# Reshaping a nanobody against a cofactor biosynthesis protein

The starting design is a 113-residue nanobody that lays its three binding loops, the CDRs, across a largely helical patch of its target, a dinitrogenase iron-molybdenum cofactor biosynthesis protein from the Terrabacteria group. Every structure and outcome here is computed, and no affinity has been measured.

Target: MRIAIPVQNNTKDTKVSTSFGRSPYFLIFDIKENVTQYIVNTAKDAQGGAGIKASQIIIDNKADVVITPQCGNNAYEVLKEAGIEVLESKGDIVEKNIIYYQNQKLNSLTDVHAGFHGAK

Starting nanobody: QVQLQESGGGLVQPGGSLRLSCAASGTISNIFLMGWYRQAPGKERELVASISLSGYSAYAESVEGRFTISRDNVKNTLYLQMNSLKPEDTAMYYCRDSSGSSWGQGTQVTVSS

Here is the predicted structure of the unmutated complex.
């Protein structure tokens, strides 16, 4: 199980980013291997389609789950088509969001931001 | 990879308390996720409580407010303080780290009048 989270920087006290597609980094946590990686989000500077490009980066890093405060509709569809679960973060503390995932305390992003109303 | 050994189970009356221990064969100070699971007869194992490296915790709804998970990274031990015990808490209890390599024998908790 590999969890992907958009984050503001590449330090262990980093916070969840409010932007998915233009997040500076993605944190990838492999639960089984107990390994954290920080991936530079090269999509953050894209002229367009940053969310779709960021979704491909998540897919290429073999994430099973994305935990994010928001996600554009096109990015969501790319992730869903790849079989990646997309959950809404609660607060900006990375460790809390991971423990909430483990205990099934996070809601699906579509349950909270139906249609285009929650997209960025 | 660490090996985990559960202890502290027993027979207790409803409303009573127990403290379960999970002794690790090595250091747990670098293990991000640890948790307690339980399995009642004829049921699947369920996650009861989880704790992160920094001490953030979460609980199954059925035990929230009654159980407290904690970890001692110096003693390499995980704990479950179980208060206000109910007959439905009767189960075999297991500890597990995030690697999840194998289950131990567990420790039996029986809550009976």
């Amino acid at each position: 199980m590999r969890i992907a989270i958009p984050v503001q920087n590449n330090t262990k006290d980093t916070k969840v980013s409010t932007s998915f597609g233009r997040s500076p980094y993605f944190l990838i946590f492999d639960i089984k291997e107990n390994v954290t990686q920080y991936i530079v989000n090269t999509a953050k500077d894209a002229q367009g389609g940053a969310g779709i490009k960021a979704s491909q980066i998540i897919i290429d890093n073999k994430a099973d789950v994305v935990i994010t405060p928001q996600c554009g509709n096109n990015a969501y569809e790319v992730l869903k088509e790849a079989g990646i679960e997309v959950l809404e973060s609660k607060g900006d503390i990375v460790e809390k969001n991971i423990i909430y995932y483990q205990n099934q305390k996070l809601n699906s992003l579509t349950d909270v931001h139906a249609g285009f109303h929650g997209a960025k | 990879q660490v090996q985990l050994q559960e202890s502290g189970g027993g027979l207790v009356q409803p409303g009573g308390s127990l403290r379960l221990s999970c002794a690790a064969s090595g250091t747990i100070s670098n293990i991000f996720l640890m948790g307690w699971y339980r399995q009642a007869p004829g049921k699947e194992r369920e996650l009861v409580a989880s704790i992160s490296l920094s001490g953030y915790s979460a609980y199954a709804e059925s035990v929230e407010g009654r159980f407290t998970i904690s970890r001692d990274n110096v003693k390499n031990t995980l704990y479950l303080q179980m208060n206000s015990l109910k007959p439905e808490d009767t189960a075999m209890y297991y500890c597990r780290d995030s690697s999840g390599s194998s289950w131990g024998q567990g420790t039996q908790v029986t809550v009976s009048s």

Numbering runs sequentially along each chain. The nanobody's CDR1 covers target Phe29, Ile31, Ile98 and Ile99. CDR2 stretches from target Ile93 to Lys105, and CDR3 meets Ile31.

Each candidate changes the parent, the best design so far. Changed residues belong to the nanobody, and the partners they touch belong to the target.

## 1. What does Ser52Tyr + Tyr56Trp do?

Ser52 hydrogen-bonds to Glu95 and touches Ile99. Tyr56 lies against Ile93, Glu95 and Lys96.

Result: The predicted effect is strongly negative, with no reliable pose. Both side chains grow and may crowd the helix.

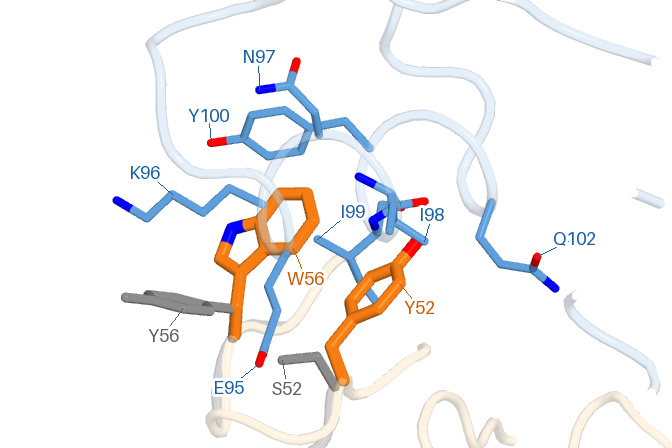
Ser52Tyr + Tyr56Trp overlaid on the parent's pose near target Glu95, Lys96 and Ile99, with old side chains gray, new ones orange and target residues blue. Dashes in these pictures mark polar contacts in a single prediction; the description keeps to bonds found in a majority of the models.

## 2. How does Ser99Trp fare?

Ser99, in CDR3, only brushes Ile31 and Lys32.

Result: The predicted effect is negative, and the placement becomes uncertain. Light contact need not mean room for a large ring.

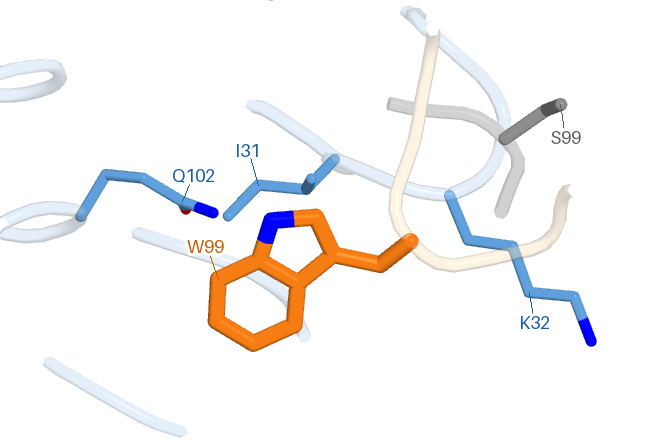
Ser99Trp overlaid on the parent's pose beside target Ile31 and Lys32.

## 3. What follows from Ile51Glu + Tyr56His?

Ile51 grazes Ile99, while Tyr56 covers Ile93, Glu95 and Lys96.

Result: No dependable pose emerges, and the predicted effect is strongly negative. Position 51 usually faces a nanobody's core, where charge is costly, though the smaller ring at 56 could also matter.

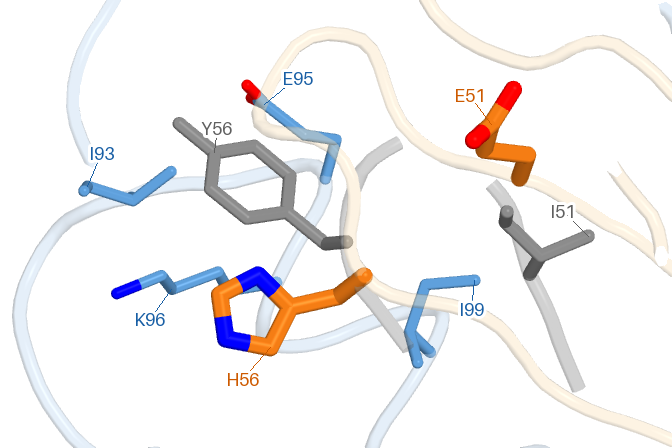
Ile51Glu + Tyr56His with target Ile93, Glu95, Lys96 and Ile99.

## 4. What about Phe32Tyr + Ser54Trp?

Phe32 rests on Phe29, Glu95 and Ile98, its backbone bonded to Asn34. Ser54 hydrogen-bonds to Glu95 through backbone and side chain.

Result: This pair has a large negative predicted effect and no convincing pose. The added hydroxyl or the bulky tryptophan may fit poorly.

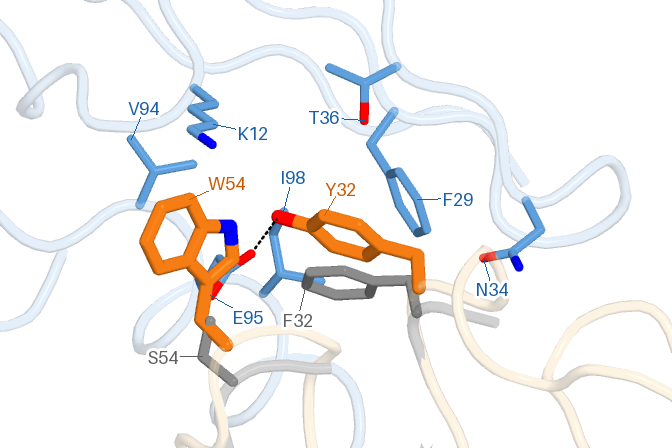
Phe32Tyr + Ser54Trp near target Phe29, Glu95 and Ile98.

## 5. What happens with Phe32Ser + Ser50Ala?

Phe32 covers Phe29 and Ile98. Ser50 touches Ile99 and hydrogen-bonds to Asn103.

Result: The predicted effect is sharply negative, leaving the pose unresolved. Losing a nonpolar ring, a bonding hydroxyl or both could explain it.

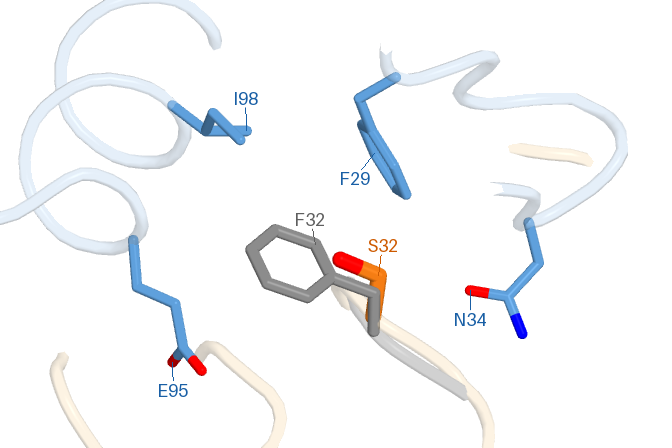
Phe32Ser overlaid on the parent's pose by target Phe29 and Ile98.

## 6. How does Leu33Lys + Ser50Lys compare?

Leu33 nestles among Phe29, Ile31, Ile98 and Ile99. Ser50 sits by Ile99 and Asn103.

Result: Again the predicted effect is strongly negative, without a trustworthy pose. Burying charge against this greasy surface is a likely cost.

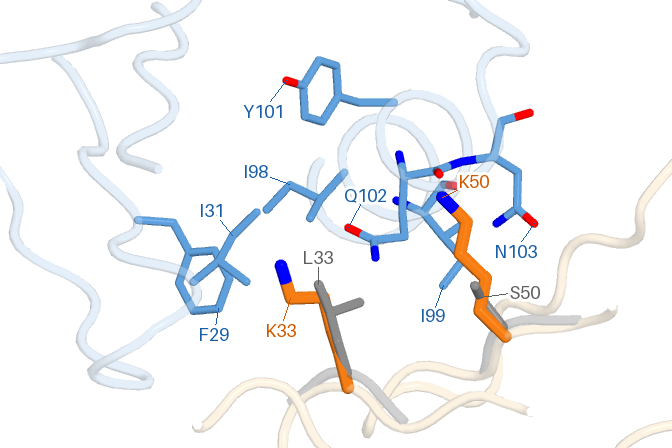
Leu33Lys + Ser50Lys overlaid on the parent's pose near target Phe29, Ile31, Ile99 and Asn103.

## 7. What comes of Phe32His + Ser99Tyr?

Phe32 leans on Phe29, Glu95 and Ile98, while Ser99 skims Ile31 and Lys32.

Result: The candidate finds no clear pose, and its predicted effect is heavily negative. A more polar ring at 32 or extra bulk at 99 may be responsible.

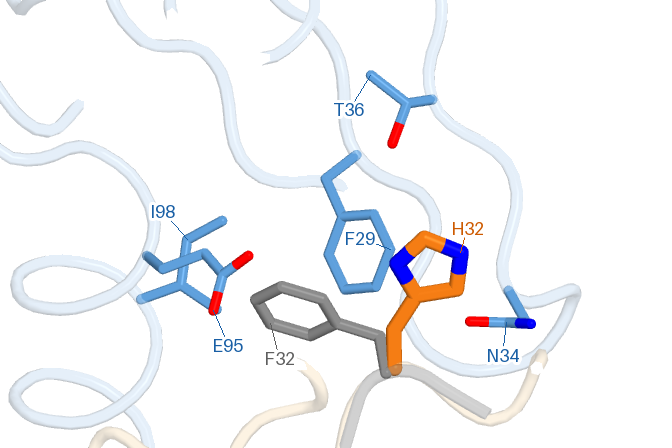
Phe32His overlaid on the parent's pose beside target Phe29 and Ile98.

## 8. What does Ser98Asn do?

Ser98, in CDR3, touches Ile31 and hydrogen-bonds to its backbone.

Result: The predicted effect is positive, making this the new parent. Asn98 keeps those contacts and adds a hydrogen bond to Asn34, probably because its amide reaches farther than a hydroxyl.

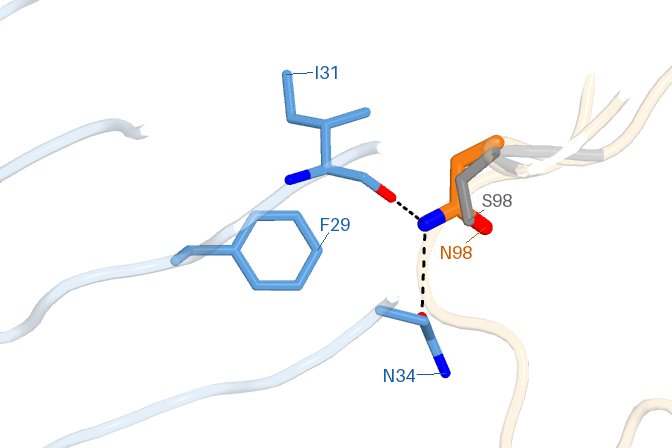
Ser98Asn with target Phe29, Ile31 and Asn34.

## 9. How does Phe32Asp + Ile51Val fare?

Phe32 contacts Phe29, Glu95 and Ile98. Ile51 scarcely reaches Ile99.

Result: The predicted effect is strongly negative. The pose shifts, breaking hydrogen bonds to Asn34 and Asn103. Val51 remains peripheral, while Asp32 lands beside Glu95, suggesting repulsion between like charges.

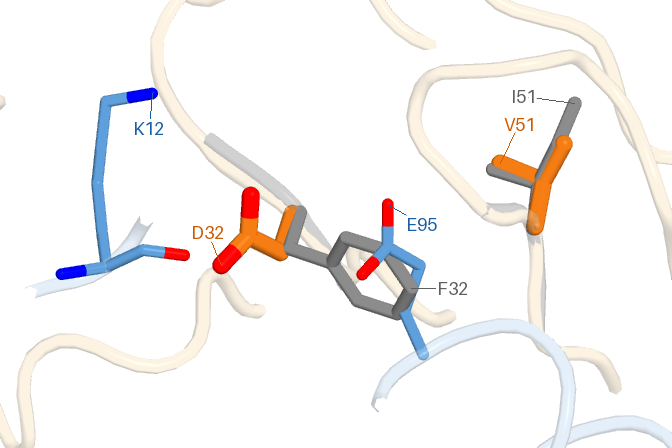
Phe32Asp + Ile51Val near target Lys12 and Glu95, with the parent overlaid on the new pose.

## 10. What about Ser54Asn + Tyr59His?

Ser54 hydrogen-bonds to Glu95, and the backbone of Tyr59 bonds to Lys105.

Result: The predicted effect is neutral, so the parent stays. These bonds survive, which may explain the tolerance.

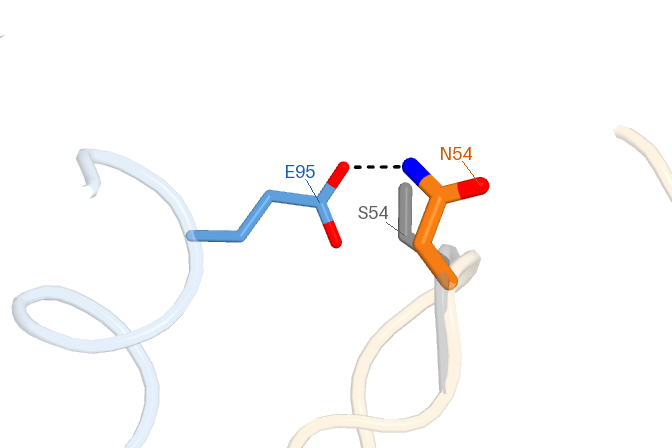
Ser54Asn beside target Glu95.

## 11. What follows from Ser50Asn + Gly100Ser?

Ser50 contacts Ile99 and Asn103. Gly100, in CDR3, has no steady partner.

Result: With a positive predicted effect, both changes carry forward. Asn50 hydrogen-bonds to Gln102, Asn103 and the Ile99 backbone, while Ser100 grazes Lys32. The nanobody's Ala58 also gains contact with Tyr100 and a backbone bond to Asn103. The richer network plausibly helps, but neither change is tested alone.

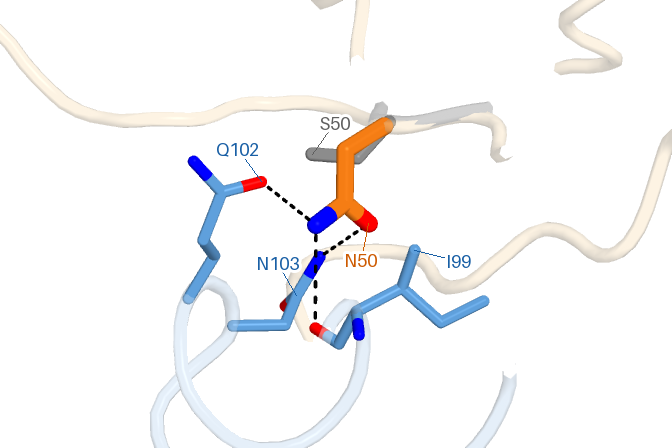
Ser50Asn with target Ile99, Gln102 and Asn103.

## 12. What happens with Asn98Tyr?

Asn98 hydrogen-bonds to Asn34 and the Ile31 backbone.

Result: The predicted effect is strongly negative. Tyr98 touches Ile31 and Gln102 but loses those bonds, and neighbouring Ser99 loses one to the Lys32 backbone. Packing apparently cannot replace this polar fit.

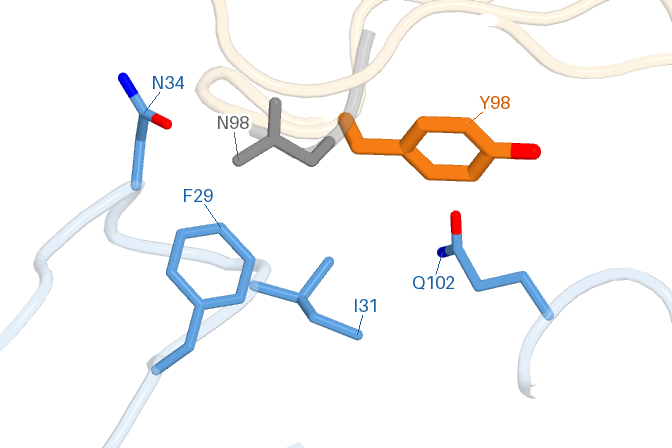
Asn98Tyr among target Ile31, Asn34 and Gln102.

## 13. How does Ser54Thr compare?

Ser54 engages Glu95 through its backbone and hydroxyl.

Result: The predicted effect is essentially nil, and the parent remains. Thr54 preserves the bonds, and its extra packing on Glu95 brings no evident benefit.

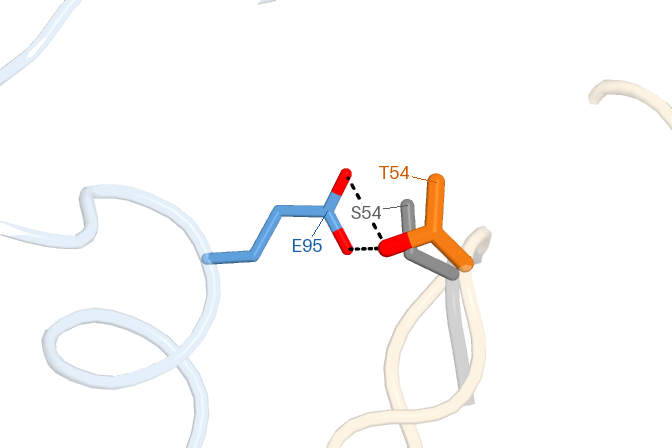
Ser54Thr next to target Glu95.

## 14. What comes of Phe32Leu + Ser54Gly?

In this parent, Phe32 rests on Phe29 with its backbone bonded to Asn34. Ser54 still bonds to Glu95.

Result: The predicted effect is positive, and the pair becomes the parent. Leu32 keeps those contacts and touches Glu95, while Gly54 retains only the backbone bond. Leu33 and Ser52 gain contact with Ile99. Smaller residues may let the loops settle closer, though the credit cannot be divided.

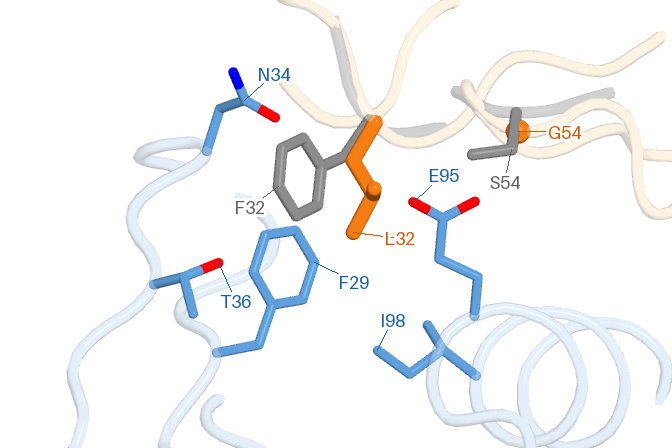
Phe32Leu + Ser54Gly near target Phe29, Asn34 and Glu95.

## 15. What does Leu32Lys + Leu53His do?

Leu32 lies against Phe29 and Glu95, which Leu53 hardly reaches.

Result: A strongly negative predicted effect follows. Lys32 touches Phe29 and Asn34 but forms no salt bridge with Glu95, and His53 stays marginal. Ser99 loses its bonds to target Lys32. Charge beside a nonpolar patch may be the problem.

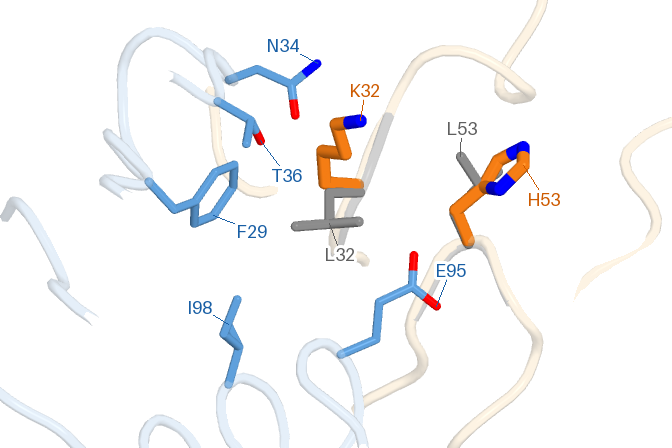
Leu32Lys + Leu53His near target Phe29, Asn34 and Glu95.

## 16. What about Ser52Arg?

Ser52 sits against Glu95 and Ile99, hydrogen-bonding to the glutamate.

Result: The predicted effect is strongly negative, with no credible pose. Despite its complementary charge, arginine is probably too large here, as tyrosine may have been.

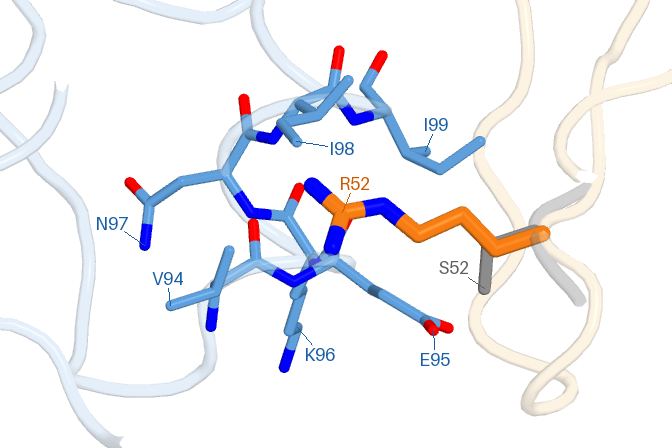
Ser52Arg overlaid on the parent's pose near target Glu95 and Ile99.

## 17. How does Ala58Gly + Ser99Gly fare?

Ala58 touches Tyr100 and Asn103, with a backbone bond to the latter. Ser99 hydrogen-bonds to Lys32.

Result: The predicted effect is negative. Gly58 barely meets the helix, and Gly99 keeps only a backbone bond to Lys32. Lost contacts and added flexibility could both contribute.

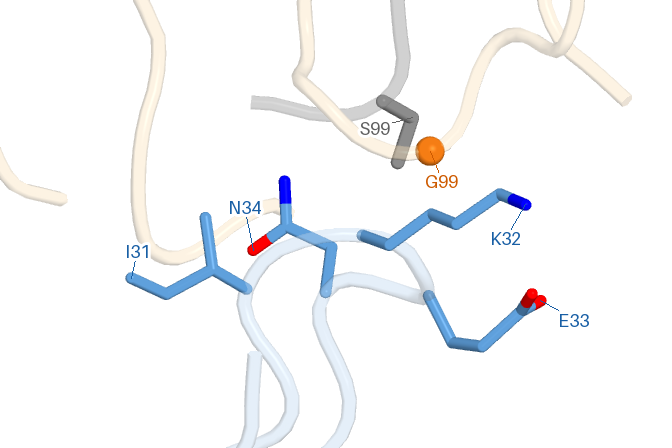
Ser99Gly beside target Ile31, Lys32 and Asn34.

## What this target wants

The best design is candidate 14, carrying Phe32Leu + Ser50Asn + Ser54Gly + Ser98Asn + Gly100Ser. Its predicted interface is confident and far better than the start's.

Final nanobody: QVQLQESGGGLVQPGGSLRLSCAASGTISNILLMGWYRQAPGKERELVANISLGGYSAYAESVEGRFTISRDNVKNTLYLQMNSLKPEDTAMYYCRDNSSSSWGQGTQVTVSS

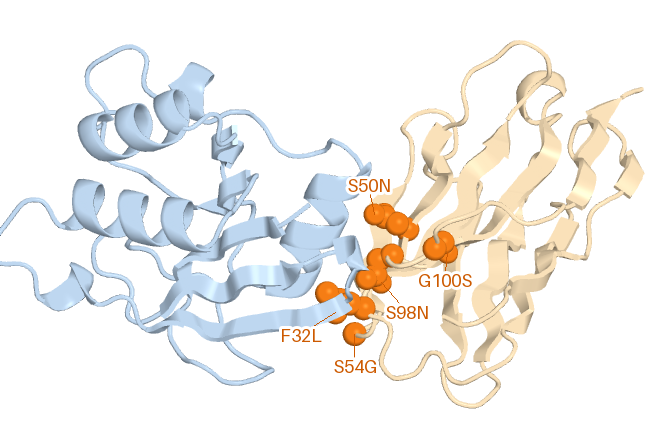
The final complex, with the target pale blue, the nanobody pale orange and changed side chains as orange spheres.

The predictions favor nonpolar side chains at nanobody positions 32 and 33, here leucines covering target Phe29, Ile98 and Ile99. Around them, they favor compact hydrogen bonders: Asn50 for target Ile99, Gln102 and Asn103, Ser52 for Glu95, Asn98 for Ile31 and Asn34, and Ser99 for Lys32. Tyr56 and Ala58 supply packing along the helix. Position 54 accepts several small residues, apparently because its backbone does the essential bonding.

The predictions disfavor bulk at 52, 98 and 99, each shown by a single change. Charge at 32, 33 or 50 and more polar replacements at 32 also look best avoided, although that evidence comes only from paired changes.